# Fitting a minibinder to a tail fiber assembly protein

The binder covers a surface of helices and loops on a tail fiber assembly protein from Enterobacteriaceae, where aromatic and aliphatic side chains lie among polar and charged ones. The binder itself is a helical protein of 78 residues. All structures and outcomes here are computed predictions, with no affinity measurements behind them.

Target sequence: MKNFQNFKISTDLTPVQEDLKASFNIEFCEDDQGIDWYHRRAQFAEDTLKFTYDHSGRIIAASSDATMLRPVNLSVAEINMSDVPEAFNGESGEWLFSQGKIIPVPVDALAVATQRRDSEMALASARINSLAEAQDDGDITSEELAELAAWRIYRTALRRLDISTAPEIIWPERP

Starting binder: MKIITKAKEFARRLLESGLDPYELEQALRVMIEILEQAKKADDEDEDDGDDDGDHDDDEEADEFIEEITEILEEYREQ

This is the structural model for those sequences.
Amino acid sequence: MKNFQNFKISTDLTPVQEDLKASFNIEFCEDDQGIDWYHRRAQFAEDTLKFTYDHSGRIIAASSDATMLRPVNLSVAEINMSDVPEAFNGESGEWLFSQGKIIPVPVDALAVATQRRDSEMALASARINSLAEAQDDGDITSEELAELAAWRIYRTALRRLDISTAPEIIWPERP
Amino acid sequence: MKIITKAKEFARRLLESGLDPYELEQALRVMIEILEQAKKADDEDEDDGDDDGDHDDDEEADEFIEEITEILEEYREQ
């Protein structure tokens, strides 16, 4: 299984490469062993999945046809189709190439909970600000006033929420 | 000048140039890609106004790609 690392744009072009670039607008790149993409993509097996991945191991793109891949600033590897997880969909950033395997990006429960709390705080604050402006303008109904009070209770519950227990969190309900 | 004609003329110069096999392989693979892209551009722009002359360019590109491919296969066998 081939794994070609750290393609970069070639800077010291041969005369032929310069002529190709000028004549046909071709960009050349080479991996960390100095071998260009045109040679490297011919070295893959025909019946494998080829994929690009970044320096952290995140898969960026995948295809059975290596000519569909853009290797610049990435690495490119192949894997037998039988070793591709059934859930693999090729979505950028959702999968890792680690120790010769495609695995899902591990879910960080605290990071997910932090993002959810921050997102809900922003939503609540936007609605509170809108209703508070209506109150200041003297243009608030009694139903909207009750909504304002409910959103303020909700935002306070979010602020006091202990997210260190993620993923086992009892989320407050939106108004 | 059509991109296919330009690519064929460039490839012929490459074959006559005395390049080392490594550089020649790279350049020939670039030529194949250029010819393949030229074929796709013609197909995508083709109107339903049927003209057999347009398909002759695709066949010419296919024939030249096959010639280049045979040369590349001979290099691999060495």

Every mutation is in the binder. Each variant is made from the best design so far, called the reference, and compared with it.

## Helix 1 and the surface around target Phe24

Problem: Can I order Arg13 to Lys without worrying about losing binding?

Solution: Yes, predicted binding holds steady, and the reference stays. Arg13, in helix 1, only grazes target Asp19, and lysine makes no lasting contact. The swap preserves the positive charge and seems to have little to disturb.

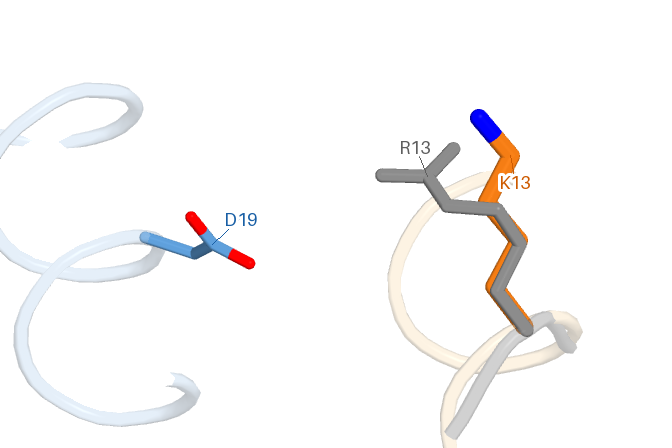
Arg13 to Lys beside target Asp19, with the old side chain gray, the new one orange and the target residue blue. Here and below, any dashes link polar atoms that lie close in one sampled model; some don't hold up in repeat predictions, and the text doesn't count them.

Problem: Does the Ala7 to Ser variant lose or gain affinity relative to the reference?

Solution: It loses a great deal of predicted affinity. Either side chain at this helix 1 position touches target Phe24, but the binder shifts and its Lys6 loses a hydrogen bond to the backbone of target Ser23. A hydroxyl is probably costly to bury against the nonpolar ring.

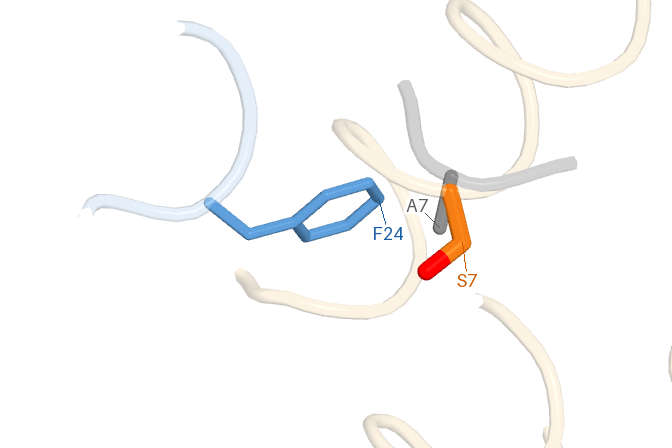
Ala7 to Ser next to target Phe24.

Problem: If the reference acquires Ile34 to Thr, which way does binding move?

Solution: Sharply downward, by prediction. Ile34, in helix 2, rests against target Phe24 and Ile26, whereas threonine reaches only Phe24. The smaller, more polar side chain likely leaves this hydrophobic patch poorly covered.

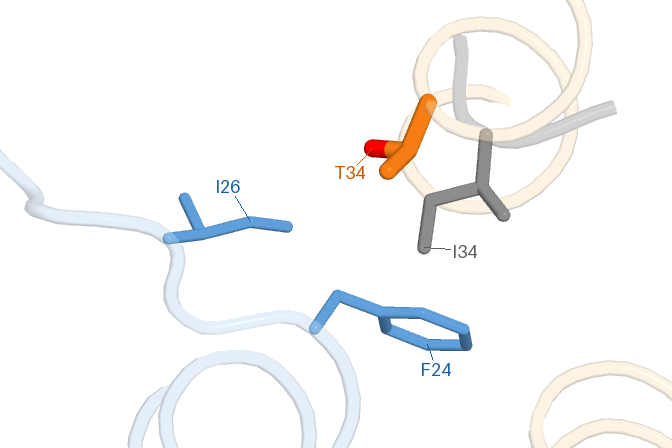
Ile34 to Thr with target Phe24 and Ile26.

## The edge at target Arg41 and Ala42

Problem: Is Arg76 to Trp safe to order?

Solution: No, binding is expected to drop. Arg76, in helix 3, just brushes target Ala42, and tryptophan finds no stable partner on the target. The contacts do not explain the loss.

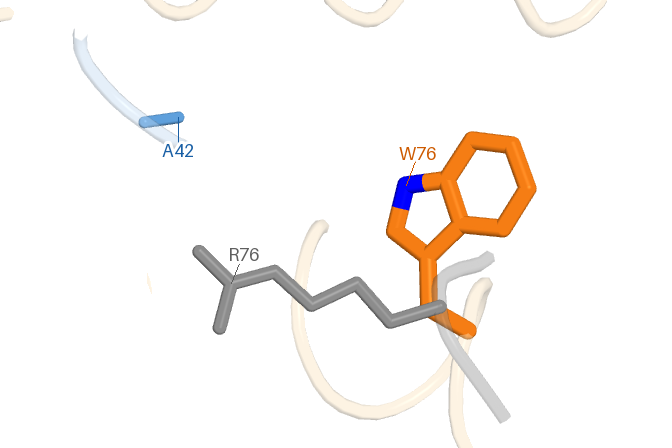
Arg76 to Trp near target Ala42.

Problem: Could you tell me whether Glu33 to Asp loses or gains affinity?

Solution: It gains predicted affinity and becomes the reference. Glu33, in helix 2, lies against target Tyr38, hydrogen bonds to it and forms a salt bridge with target Arg41. Aspartate, one carbon shorter, keeps only the salt bridge, while binder Gln26 now meets Tyr38. The shorter acid may hold the charge pair with less flexibility to give up.

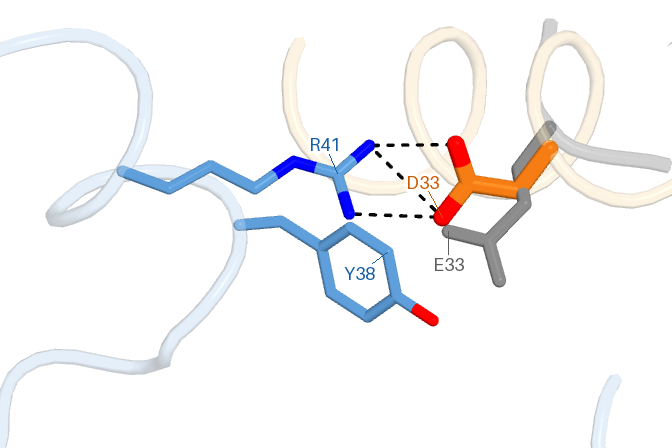
Glu33 to Asp with target Tyr38 and Arg41.

Problem: Suppose the reference, now carrying Asp33, acquires Arg76 to Ala. Where does binding go?

Solution: Probably nowhere: the prediction stays flat, and Arg76 is kept. Alanine gives up the faint touch on target Ala42 at no apparent cost, suggesting that the earlier loss comes from adding tryptophan rather than removing arginine.

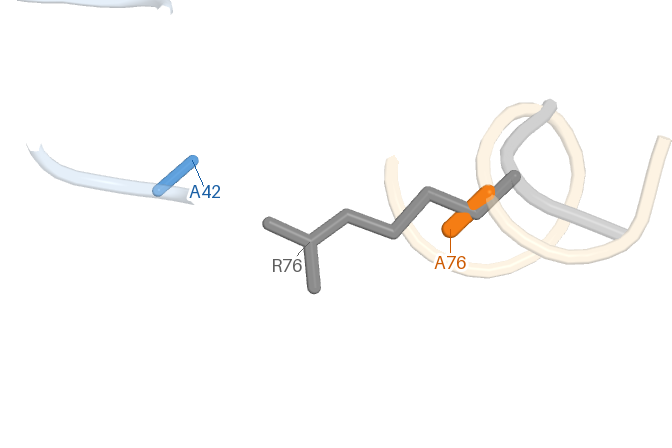
Arg76 to Ala near target Ala42.

## The face from target Leu20 to His39

Problem: Can I order Ala7 to Leu with Phe10 to Ile and keep binding?

Solution: No, predicted binding falls steeply. Leu7 still meets target Phe24. One helical turn along, binder Phe10 spans target Asp19, Leu20, Ser23 and Phe24, but isoleucine loses Ser23 and Phe24. The missing ring, crowding by leucine or both could be responsible.

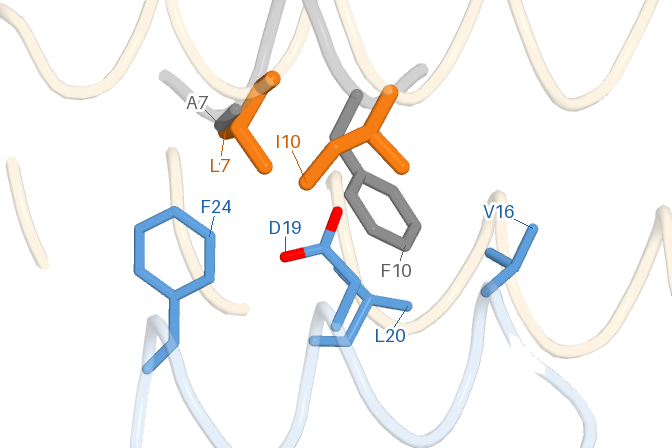
Phe10 to Ile and Ala7 to Leu, with the old binder laid onto the new pose, beside target Val16, Asp19, Leu20 and Phe24.

Problem: Does pairing Tyr22 to Leu with Gln26 to Arg raise or lower affinity?

Solution: It lowers computed affinity greatly. In helix 2, Tyr22 leans on target His39 and hydrogen bonds to it through the binder's backbone, while leucine hardly reaches it. Binder Gln26 nestles among target Gln17, Phe28, Asp36, Tyr38 and His39, of which arginine retains only His39. A long, charged side chain may fit this pocket badly, though neither mutation is tested alone.

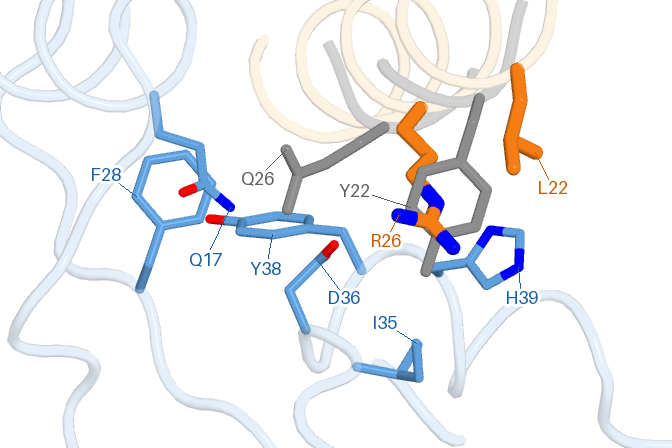
Gln26 to Arg and Tyr22 to Leu with target Gln17, Phe28, Ile35, Asp36, Tyr38 and His39.

Problem: If the reference takes on Phe10 to Trp and Tyr22 to Asn, how does binding move?

Solution: Far downward, in the prediction. Trp10 keeps target Leu20 and Phe24 and hydrogen bonds to target Asp19, but leaves Ser23. Asn22 loses the tyrosine's hold on target His39. The new bond apparently cannot make up for the lost packing, but either mutation could be at fault.

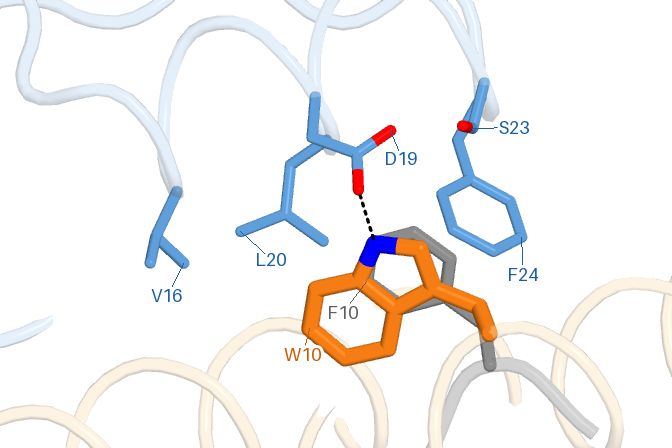
Phe10 to Trp with target Val16, Asp19, Leu20, Ser23 and Phe24.

Problem: Can I order Glu25 to Tyr without putting binding at risk?

Solution: No, a large drop is predicted. Glu25, in helix 2, sits against target His39. A bulky ring might not fit there, but the variant's placement on the target is too uncertain for contacts to supply a reason.

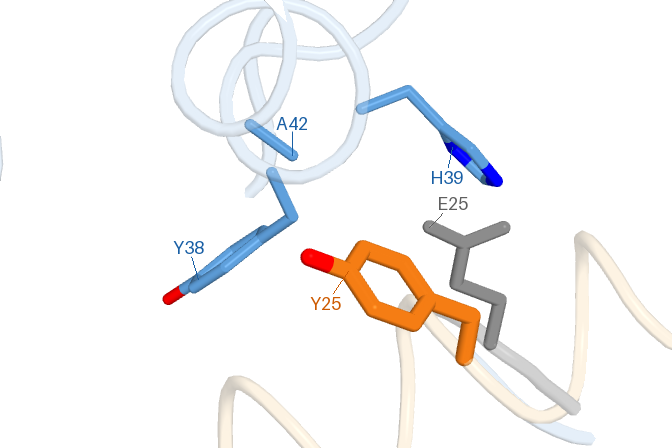
Glu25 to Tyr, with the variant laid onto the earlier design's pose, beside target Tyr38, His39 and Ala42.

Problem: Is affinity lost or gained with Leu14 to Met plus Arg29 to His?

Solution: Predicted affinity is lost. In helix 1, Met14 settles onto target Val16, which leucine only skims. In helix 2, Arg29 stretches over target Tyr38 and Ala42, while the shorter histidine covers only Tyr38. Reduced reach is a plausible cause, although methionine may contribute.

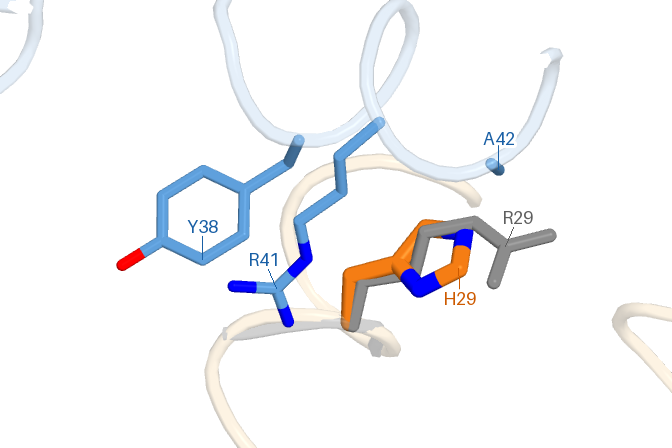
Arg29 to His with target Tyr38, Arg41 and Ala42.

Problem: Imagine the reference with Lys6 to Glu and Tyr22 to Thr. Which direction does binding take?

Solution: Steeply downward, as modelled. Lys6, in helix 1, donates a hydrogen bond to the backbone of target Ser23. Glutamate cannot replace that donor and touches only target Phe24. Thr22, like the other replacements for tyrosine, lets go of target His39. Both losses may matter.

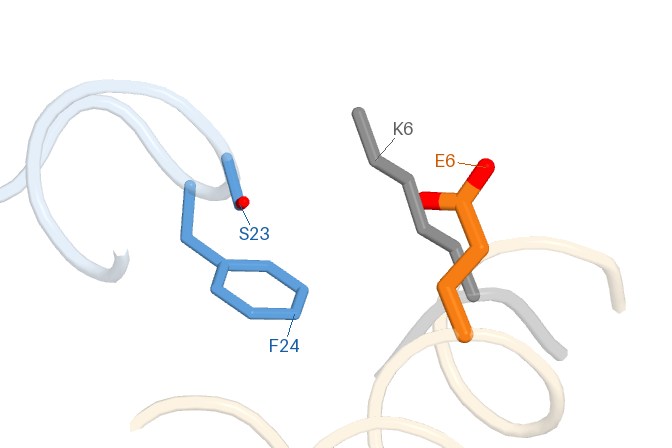
Lys6 to Glu with target Ser23 and Phe24.

Problem: Can I safely order Phe10 to Leu on its own?

Solution: No, predicted binding drops. Leucine keeps target Phe24 but gives up Asp19, Leu20 and Ser23. This single mutation suggests that being hydrophobic is not enough here, and that the breadth of the ring helps cover the target helix.

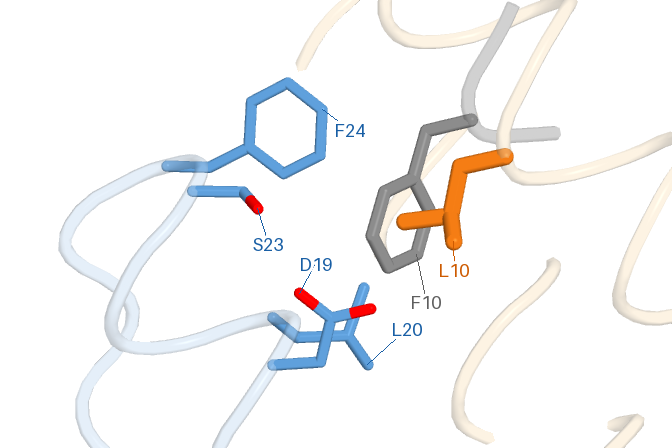
Phe10 to Leu with target Asp19, Leu20, Ser23 and Phe24.

Problem: Does the variant with Ala7 to Val and Gln26 to Met lose or gain affinity?

Solution: It gains predicted affinity, and both mutations join Asp33 in the reference. Val7 stays against target Phe24, offering more nonpolar surface than alanine. Met26 gives up glutamine's hydrogen bonds to target Gln17 and Asp36 but still fits among Gln17, Phe28, Tyr38 and His39. Binder Leu14 and Glu23 also close onto target Val16. Flexible, nonpolar methionine may suit the aromatic pocket, but the gain cannot be assigned to either mutation alone.

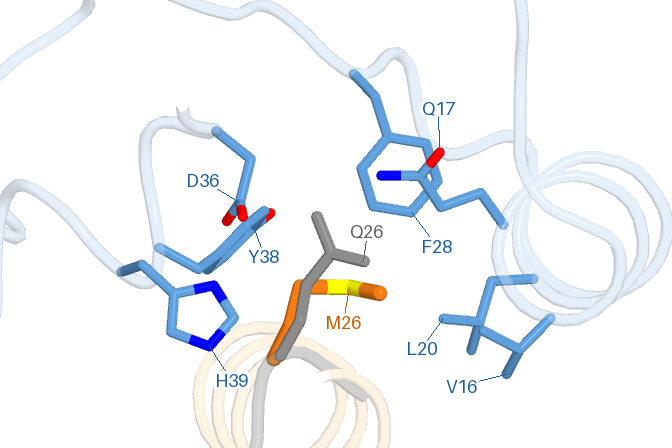
Gln26 to Met with target Val16, Gln17, Leu20, Phe28, Asp36, Tyr38 and His39.

## The rim near target Phe24 and Met68

Problem: If the reference acquires Ile3 to Leu, where does binding move?

Solution: Predicted binding stays level, so Ile3 remains. Both side chains lie against target Phe24 from the start of helix 1. Alike in size and nonpolar character, they seem to serve equally well.

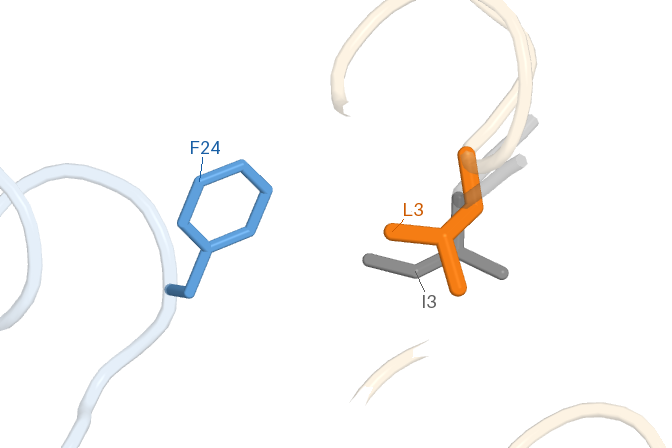
Ile3 to Leu next to target Phe24.

Problem: Can I order Lys40 to Arg with Asp52 to Gly without losing binding?

Solution: Yes, binding is expected to hold, though neither mutation is carried forward. Lys40, in helix 2, makes glancing contact with target Met68, and arginine makes nothing persistent. Binder position 52, in helix 3, has no stable target contact before or after, which fits the flat result.

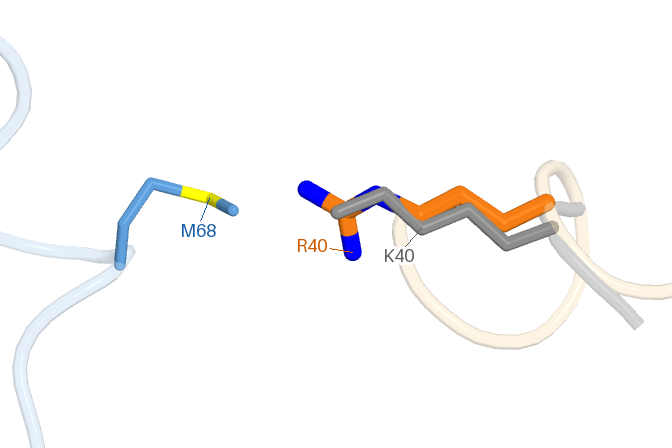
Lys40 to Arg near target Met68.

Problem: Does Glu36 to Leu with Glu44 to Ala cost or add affinity?

Solution: Neither, by prediction, and the reference is unchanged. These helix 2 positions do not engage the target steadily in either form, so their charges probably matter little to the interface.

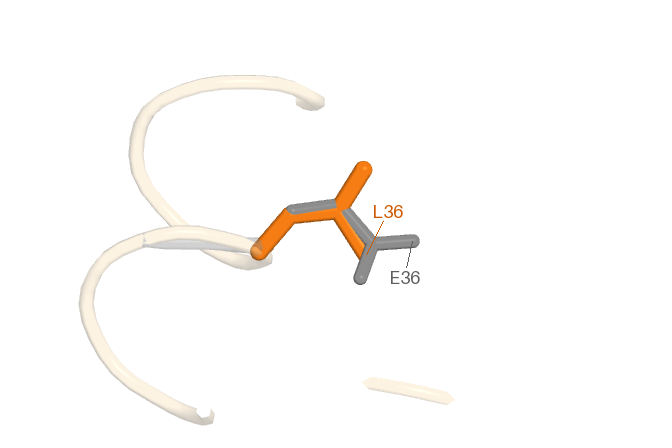
Glu36 to Leu, with no target residue close enough to draw.

## The whole interface

The best design overall carries Ala7 to Val, Gln26 to Met and Glu33 to Asp. It is predicted to bind better than the start, and its interface is modelled with confidence.

Final binder: MKIITKVKEFARRLLESGLDPYELEMALRVMIDILEQAKKADDEDEDDGDDDGDHDDDEEADEFIEEITEILEEYREQ

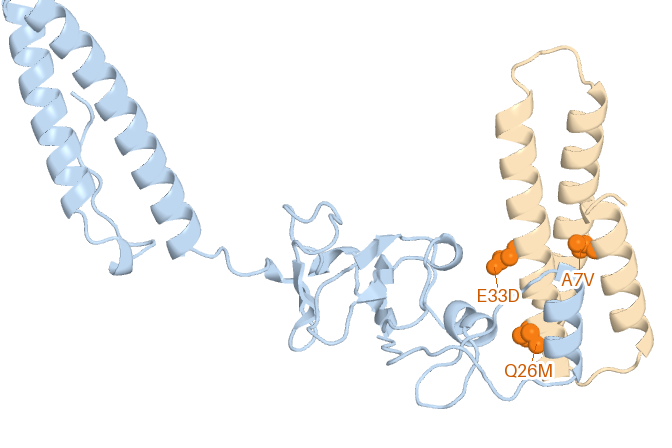
The final complex, with the target pale blue, the binder pale orange and side chains that differ from the start as orange spheres.

The predictions favor nonpolar cover around target Phe24. The binder supplies it with isoleucine or leucine at 3, a small nonpolar residue such as valine at 7, phenylalanine at 10 and isoleucine at 34, which also reaches target Ile26. Binder Lys6 adds a hydrogen bond to the target backbone. Binder Val30 touches target Leu20, Ile26, Phe28 and Tyr38, but is never varied.

Around target Tyr38 and His39, the favored binder has aromatic Tyr22, Glu25, uncharged Met26 and long Arg29, with the short acid Asp33 paired to target Arg41. The evidence for Val7 and for binder positions 6, 22, 26 and 29 comes only from paired mutations, so it is less certain.

The predictions argue against polar residues at binder positions 7 and 34, aliphatic replacements at 10, tyrosine at 25 and tryptophan at 76. Every variant that replaces Tyr22 also fares much worse, while the other peripheral mutations tried leave predicted binding about where it is.